Target, dihydrolipoyl dehydrogenase from Eubacteriales (possibly a single domain): MDNFKAVYKILTQLEKDMDLPHPQIEKIDHTALGVSENRWMCYMEMMEDCGYIKGASIMTDITGEKTCDCTNIQITLKGLEYLQENSIMRKLFYAARDIKSVTPGI

Starting design, a 93-residue minibinder: SEEAEIKWQLQKAIMQIIRRIINLLAQFYKTKAEGGKNAKKIMKQLIEAIKKELKELERVVKEYKKKFPKNSLYKKYLRLYKRQLRKAEILLQ

A model of the two together, with the target as the first chain:
Amino acid sequence: MDNFKAVYKILTQLEKDMDLPHPQIEKIDHTALGVSENRWMCYMEMMEDCGYIKGASIMTDITGEKTCDCTNIQITLKGLEYLQENSIMRKLFYAARDIKSVTPGI
Amino acid sequence: SEEAEIKWQLQKAIMQIIRRIINLLAQFYKTKAEGGKNAKKIMKQLIEAIKKELKELERVVKEYKKKFPKNSLYKKYLRLYKRQLRKAEILLQ
């Protein structure tokens, strides 16, 4: 799976979950994304480090194994801006491709 | 919905138990590293506390899996901390 497609999918789901009292964590876990647990943990860490999400309470035990307590995870304003920018770029990309395939030179 | 709230409460309970287990394991290894005349006694007490928490974790994980069988994440966490207990028990011998 494309790394940014996975990140976009996580953030989109968290944005949808803003209308709910709790995030639907099972919709964004490694099983839902079809990726390894380690890769999923990397996505969660990177998104929190970049400020796209908060409340991904990642616990590292003494052996270095990581566990995400994501029960209170939330998208941030920066994450919402990311979704808006990437949604616009996706729309522009597909619009440009359609013009080239149907009406070149517009 | 009521099902979504039950799911979240089970997820939260699971993570709270895991947090306690991680803290107990940290105390176990800290006690081992510092040593002292009471170290083995304290380590034994910590092992028993971890066993108690793992019993509760297993109960809640089984309840979660019964209601939401498609997800395997919490069963993997249960196996992880059972393995950590075994390692700690070996070090106590």
């Amino acid at each position: 799976m494309d790394n940014f497609k996975a990140v976009y999918k996580i953030l989109t789901q968290l944005e949808k979950d803003m209308d709910l009292p709790h995030p639907q964590i099972e919709k964004i876990d490694h099983t839902a994304l079809g990726v390894s647990e380690n890769r999923w943990m990397c996505y969660m860490e990177m998104m929190e480090d970049c400020g796209y999400i908060k409340g991904a309470s990642i616990m590292t035990d003494i052996t270095g194994e990581k566990t995400c307590d994501c029960t209170n995870i939330q998208i941030t304003l920066k994450g919402l801006e990311y979704l808006q920018e990437n949604s616009i770029m996706r729309k522009l990309f597909y619009a440009a491709r359609d013009i080239k395939s149907v009406t070149p030179g517009i | 919905s009521e099902e979504a709230e039950i799911k979240w409460q089970l997820q939260k309970a699971i993570m709270q138990i895991i947090r306690r287990i991680i803290n107990l394991l940290a105390q176990f290894y800290k006690t081992k590293a510092e040593g002292g005349k009471n170290a083995k006694k304290i380590m034994k007490q910590l092992i028993e506390a971890i066993k108690k928490e793992l019993k509760e974790l297993e109960r809640v994980v089984k309840e979660y899996k019964k209601k939401f069988p498609k997800n395997s994440l919490y069963k993997k966490y249960l196996r992880l901390y059972k393995r950590q207990l075994r390692k700690a028990e070996i070090l106590l011998q």

The site on the target is largely polar and acidic. It takes in helical residues I25, E26, H30 and E37, loop residues H22, D29 and T71, and the strands and connecting loop from S57 to D69. The binder meets it mainly with helices 1 and 3. All structures and binding effects here are computed estimates that experiments would have to confirm.

In the W8T variant, predicted recognition of the target is much poorer than in the starting design. Binder W8, on helix 1, lies against target H22 and T71 and hydrogen bonds to the T71 backbone. With threonine, no reliable complex is modelled, probably because so short a side chain cannot span both residues.

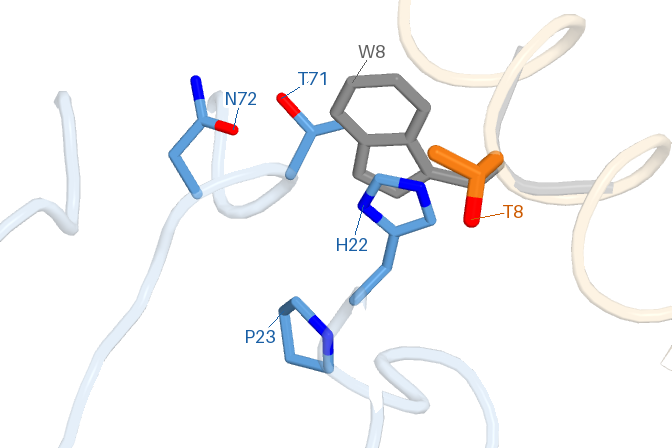
W8T overlaid on the earlier pose near target H22 and T71, with the old side chain gray, the new one orange and target residues blue. Dashes in these pictures mark polar contacts in a single prediction; the text counts only contacts that most of the models share.

For K12I/L80H/Q84R, the computed outcome is strongly negative for binding. Binder K12 only grazes target T71, while on helix 3, L80 rests against target E65 and Q84 hydrogen bonds to target T63. The variant has no dependable placement, and the loss cannot be assigned to one substitution.

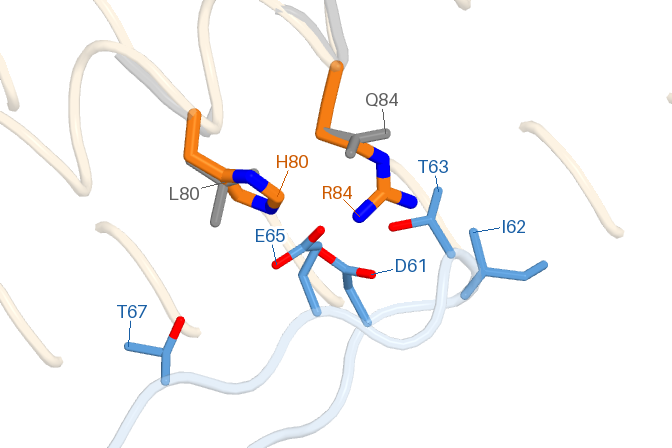
Q84R and L80H overlaid on the earlier pose near target D61, T63, E65 and T67.

For binding to the target, W8N/Y29F/Y77N is predicted to be highly detrimental. Besides the tryptophan, it removes the hydroxyl of binder Y29, which touches target I62, and the ring of binder Y77, which lies on target T67 and hydrogen bonds to the C68 backbone. The binding mode becomes uncertain.

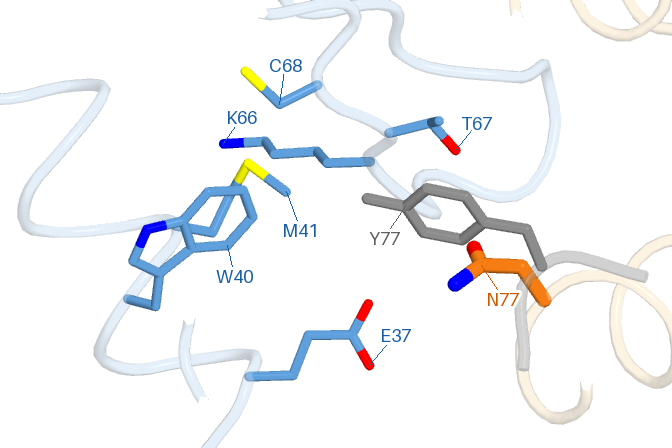
Y77N overlaid on the earlier pose near target E37, T67 and C68.

With W8N alone, predicted recognition is much poorer than in the best design so far, again without a reliable complex. This substitution is therefore enough to account for the previous result. Asparagine and threonine can both donate hydrogen bonds, which suggests that target H22 and T71 need the indole's reach and broad face as well.

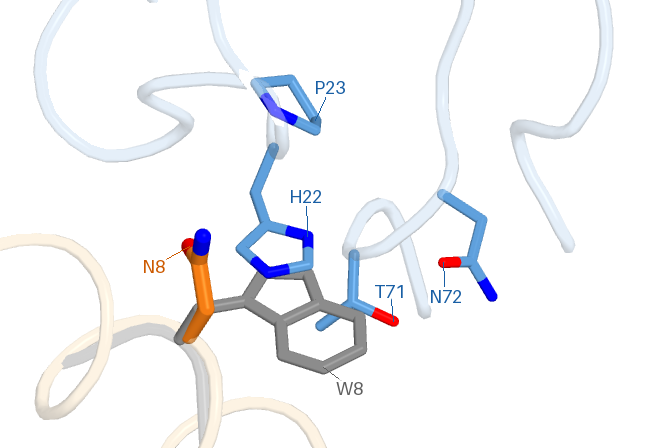
W8N overlaid on the earlier pose near target H22 and T71.

Y77L computes as strongly negative for binding, leaving the binder's placement unresolved. Leucine keeps a hydrophobic group on helix 3 but cannot hydrogen bond to the target C68 backbone. This arrangement seems to depend on tyrosine's particular combination of a flat ring and a hydroxyl at its tip.

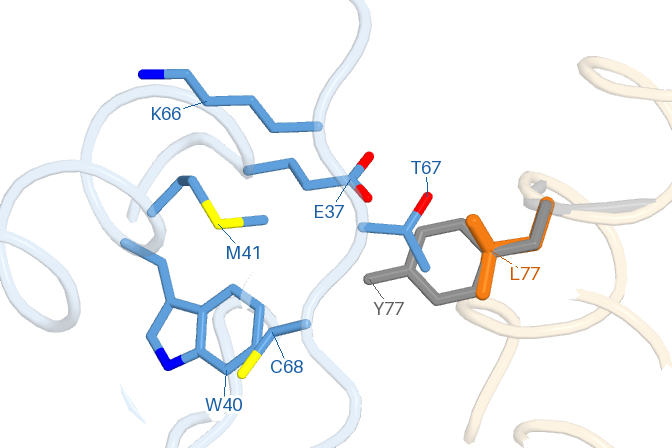
Y77L overlaid on the earlier pose near target T67 and C68.

L73A/Y77I/Y81F is expected to be very detrimental to binding. It trims binder L73, which lies against target H30 and E37, and removes the hydroxyls that link Y77 to target C68 and Y81 to target T67. No trustworthy complex emerges. Given Y77L, the change at 77 may suffice, so the other two cannot be judged.

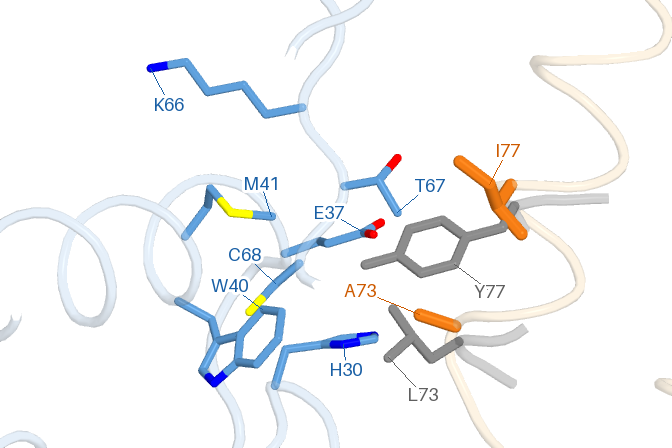
Y77I and L73A overlaid on the earlier pose near target H30, E37, T67 and C68.

In the Q11N/Y29W/Y81K variant, modelled recognition falls far below that of the best design so far. Binder Q11, which only brushes target I25, E26 and T71, is shortened, a larger ring faces target I62, and lysine replaces the tyrosine bonded to target T67. Without a credible structure, these effects cannot be separated.

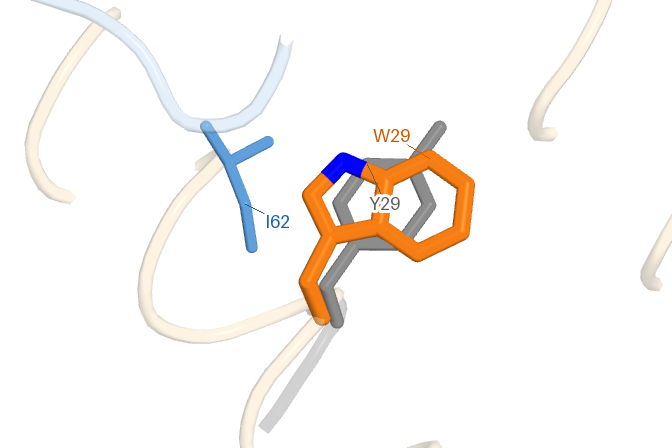
Y29W overlaid on the earlier pose beside target I62.

The computed outcome for Q84E is strongly negative for binding, with no well-defined complex. Binder Q84 touches and hydrogen bonds to target T63, close to the acidic D61 and E65. Glutamate has nearly the same shape, so the likely cause is its negative charge or the loss of the amide donor. The earlier variant with Q84R carried other substitutions and does not distinguish these explanations.

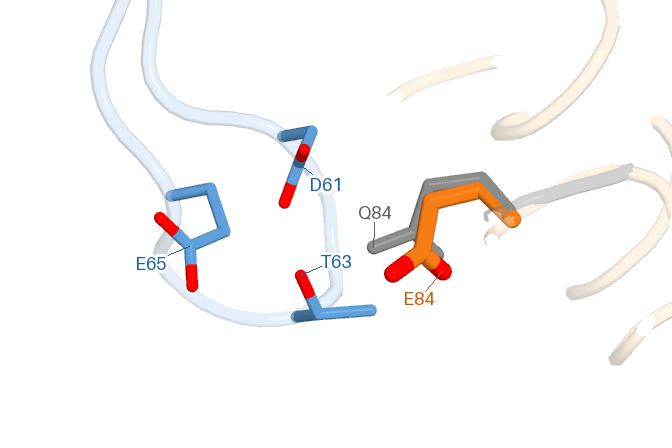
Q84E overlaid on the earlier pose near target D61, T63 and E65.

For binding to the target, K82N is predicted to be highly beneficial, and it is carried forward. Neither lysine nor asparagine at this helix 3 position makes lasting contact with the target. Elsewhere, binder Q11 settles against target I25 and hydrogen bonds to E26, and binder Q84 moves its hydrogen bond from target T63 to D61. Binder L80 leaves target E65, and Y81 loses its bond to target T67. The effect appears indirect, and the contacts do not explain its size.

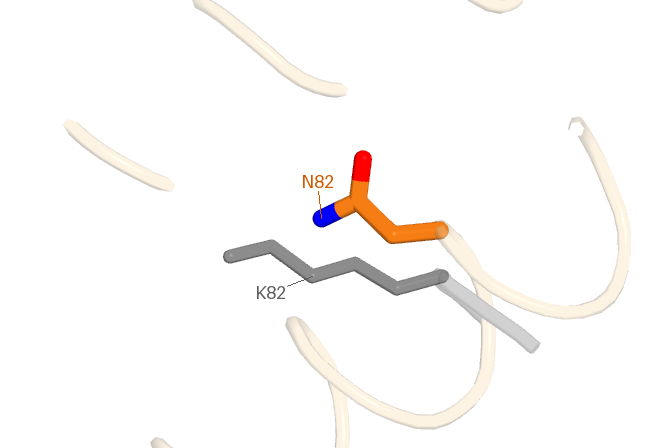
K82N, with no target residue close enough to draw.

In the K12R/Q27A/K76T variant, predicted recognition improves over the K82N design, and all three substitutions are kept. On helix 1, R12 only skims target T71, as lysine did, and position 27 stays clear of the target. On helix 3, K76 gives up a salt bridge with target E37, and the shorter threonine hydrogen bonds to target D29.

Binder L73 now lies against target I25 and E26, and binder R79 hydrogen bonds to target H30. In exchange, binder K7 and Q11 loosen their hold on target E26, and binder M15 leaves target T67. A better fit of helix 3 along target residues 25 to 30 may explain the gain, though no substitution is tested alone.

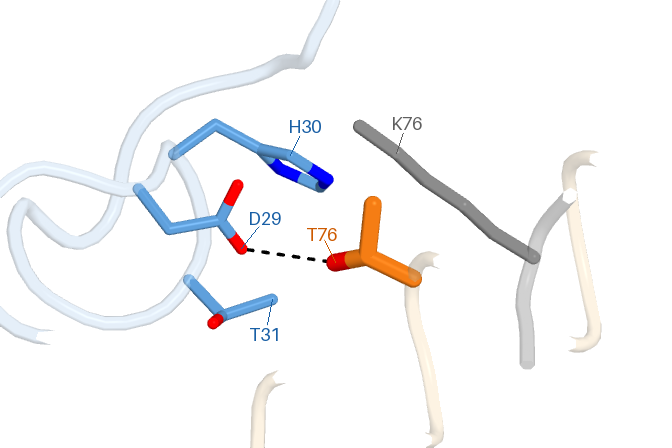
K76T near target D29, H30 and T31, with the old binder overlaid on the new pose.

Against this new best design, Q11L computes as strongly negative for binding and gives no reliable complex. Binder Q11 rests on target I25, which might seem to suit leucine, but the polar E26 and T71 are also close. The position may need glutamine's length and polar tip, neither of which is matched by leucine, while the earlier asparagine has only the polarity.

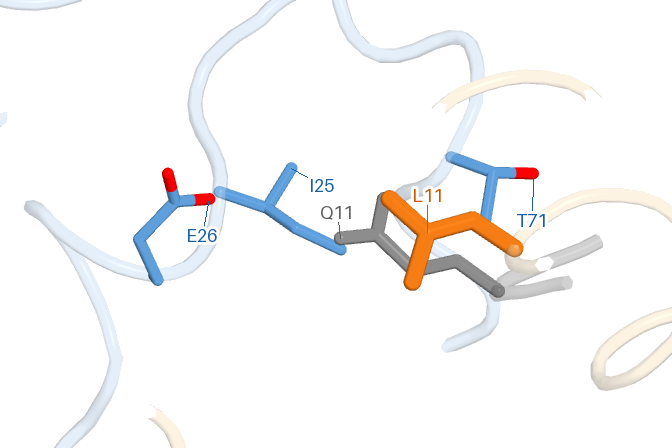
Q11L overlaid on the earlier pose near target I25, E26 and T71.

For binding, E5D is predicted to be detrimental. Binder E5, early in helix 1, hydrogen bonds to target H22, and aspartate, one methylene shorter, apparently cannot reach. The binder repositions: W8 loses its bond to the target T71 backbone, and Q11 and L73 leave target I25. New contacts, including a salt bridge from binder R12 to target D69, do not compensate.

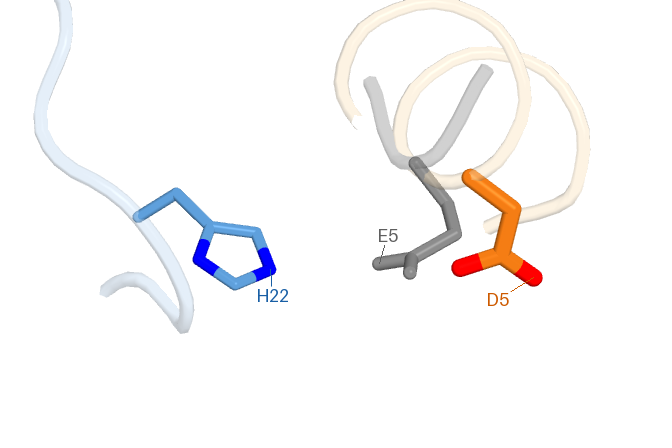
E5D beside target H22.

In the R19K/I22Q/Y77W variant, expected recognition is much poorer than in the best design so far. Binder R19 lies on target M59 and forms a salt bridge with D69, whereas lysine loses the bridge and hardly reaches M59. Q22 keeps isoleucine's contacts with target M59 and D61 and adds a hydrogen bond to T67. Binder Y77 by now only grazes target I25, while tryptophan engages target E37, T67 and C68.

The binder moves, taking L73 off target I25 and E26 and breaking the bond from T76 to target D29. The new contacts seem not to make up for those displaced, although no single substitution can be blamed.

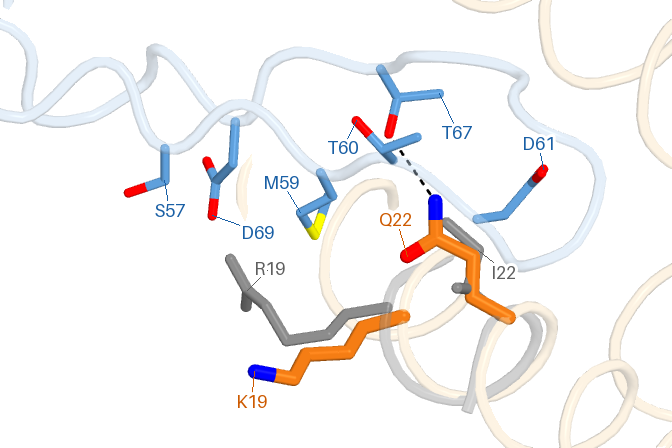
I22Q and R19K near target M59, D61, T67 and D69.

For E5P/I22V/R79I, the computed outcome is strongly negative for binding, and the placement is uncertain. Proline and isoleucine cannot make the side-chain hydrogen bonds of binder E5 and R79 to target H22 and H30, and valine offers less surface to target M59 and D61. Proline may also disturb helix 1. Any of these could contribute.

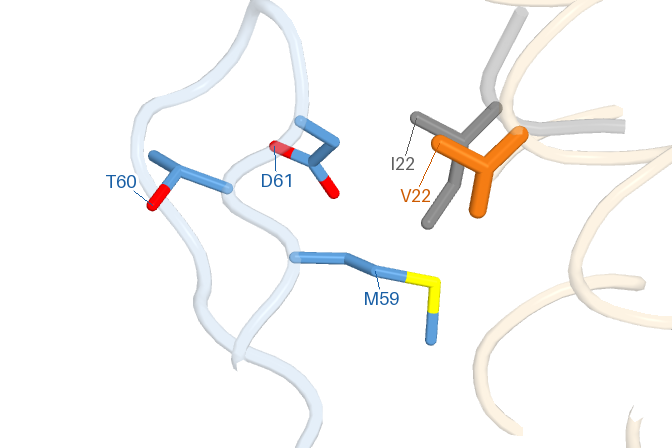
I22V overlaid on the earlier pose near target M59, T60 and D61.

For binding to the target, K37G is predicted to be roughly neutral, and it is not kept. This binder loop position has no persistent contact with the target as either residue, which probably explains the tolerance.

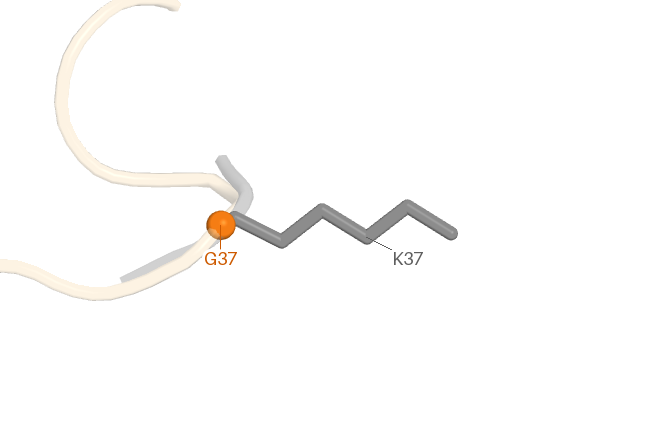
K37G, with no target residue near enough to draw.

In the R12A/M15F/L80G variant, predicted recognition is far poorer than in the best design so far. Binder R12 is marginal to the interface, but M15 lies against target D69 and L80 against target T67. A rigid ring may fit worse than flexible methionine, and glycine removes a contact and tends to weaken helices. No dependable structure is available to tell these possibilities apart.

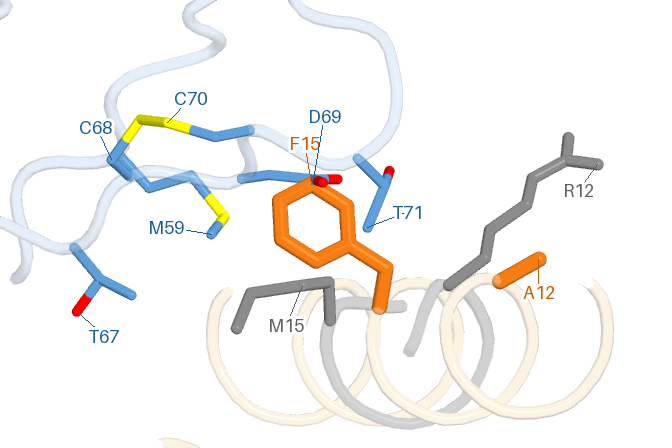
M15F and R12A overlaid on the earlier pose near target M59, T67, D69 and T71.

R19N/L73F/R83N computes as strongly negative for binding. Binder N19 still touches target M59 but loses the salt bridge to D69, and N83 loses arginine's bridges to target E37 and E65. F73 keeps only target D29, where leucine also reaches I25 and E26. The binder slides, and T76, R79 and L80 lose target D29, H30 and T67, respectively. Removing positive charge from an acidic interface is a plausible cause, but the bulkier F73 may share the responsibility.

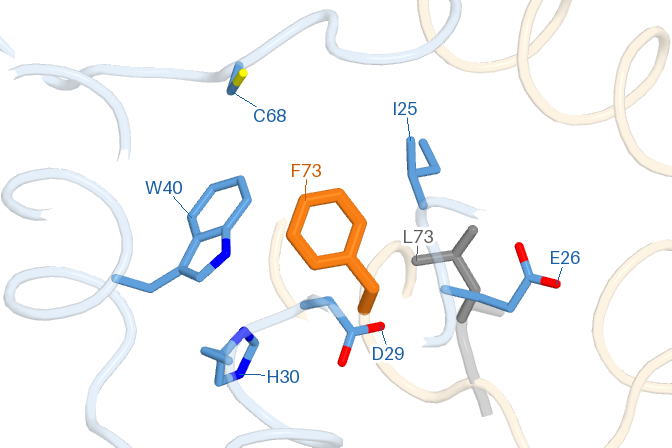
L73F near target I25, E26, D29 and H30.

The best design overall carries K12R/Q27A/K76T/K82N. It has a confidently modelled interface and is predicted to bind far better than the starting design.

Final design: SEEAEIKWQLQRAIMQIIRRIINLLAAFYKTKAEGGKNAKKIMKQLIEAIKKELKELERVVKEYKKKFPKNSLYKTYLRLYNRQLRKAEILLQ

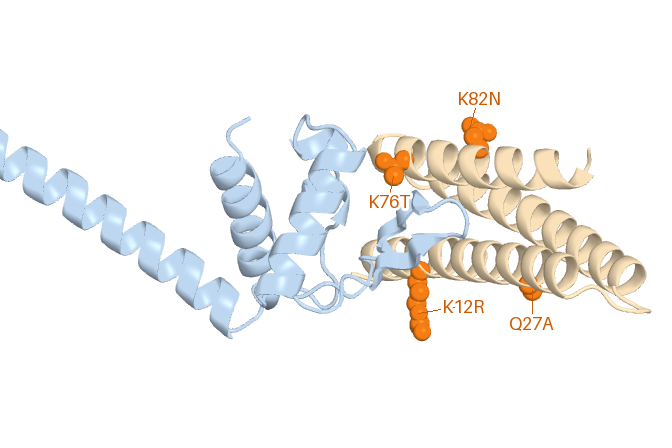
The final complex, with the target pale blue, the binder pale orange and side chains that differ from the start as orange spheres.

On binder helix 1, the predictions favor a large aromatic at W8 across target H22 and T71, a full-length glutamate at E5 to reach H22, and glutamine at Q11 beside I25. Single substitutions support each of these. M15, I22 and Y29 supply nonpolar surface against target D69, M59 and I62, though they are tested only in combinations.

On helix 3, the favored design has leucines at 73 and 80 against target I25 and T67, a small hydrogen-bonding side chain at T76 for target D29, and R79 reaching target H30. Long basic side chains meet the target's acids: K7 with E26, R19 with D69, R83 with E37 and E65, and K87 with D61 and E65. Y77 matters in the starting arrangement but is peripheral in the final one. N82 is favored despite making no steady contact of its own.

The predictions argue against shrinking W8 or E5, putting leucine at 11, and placing an acid at 84 near target D61 and E65. With less certainty, they also disfavor shortening the arginines at 19 and 83 or adding contacts that pull helix 3 away from target I25, E26 and D29.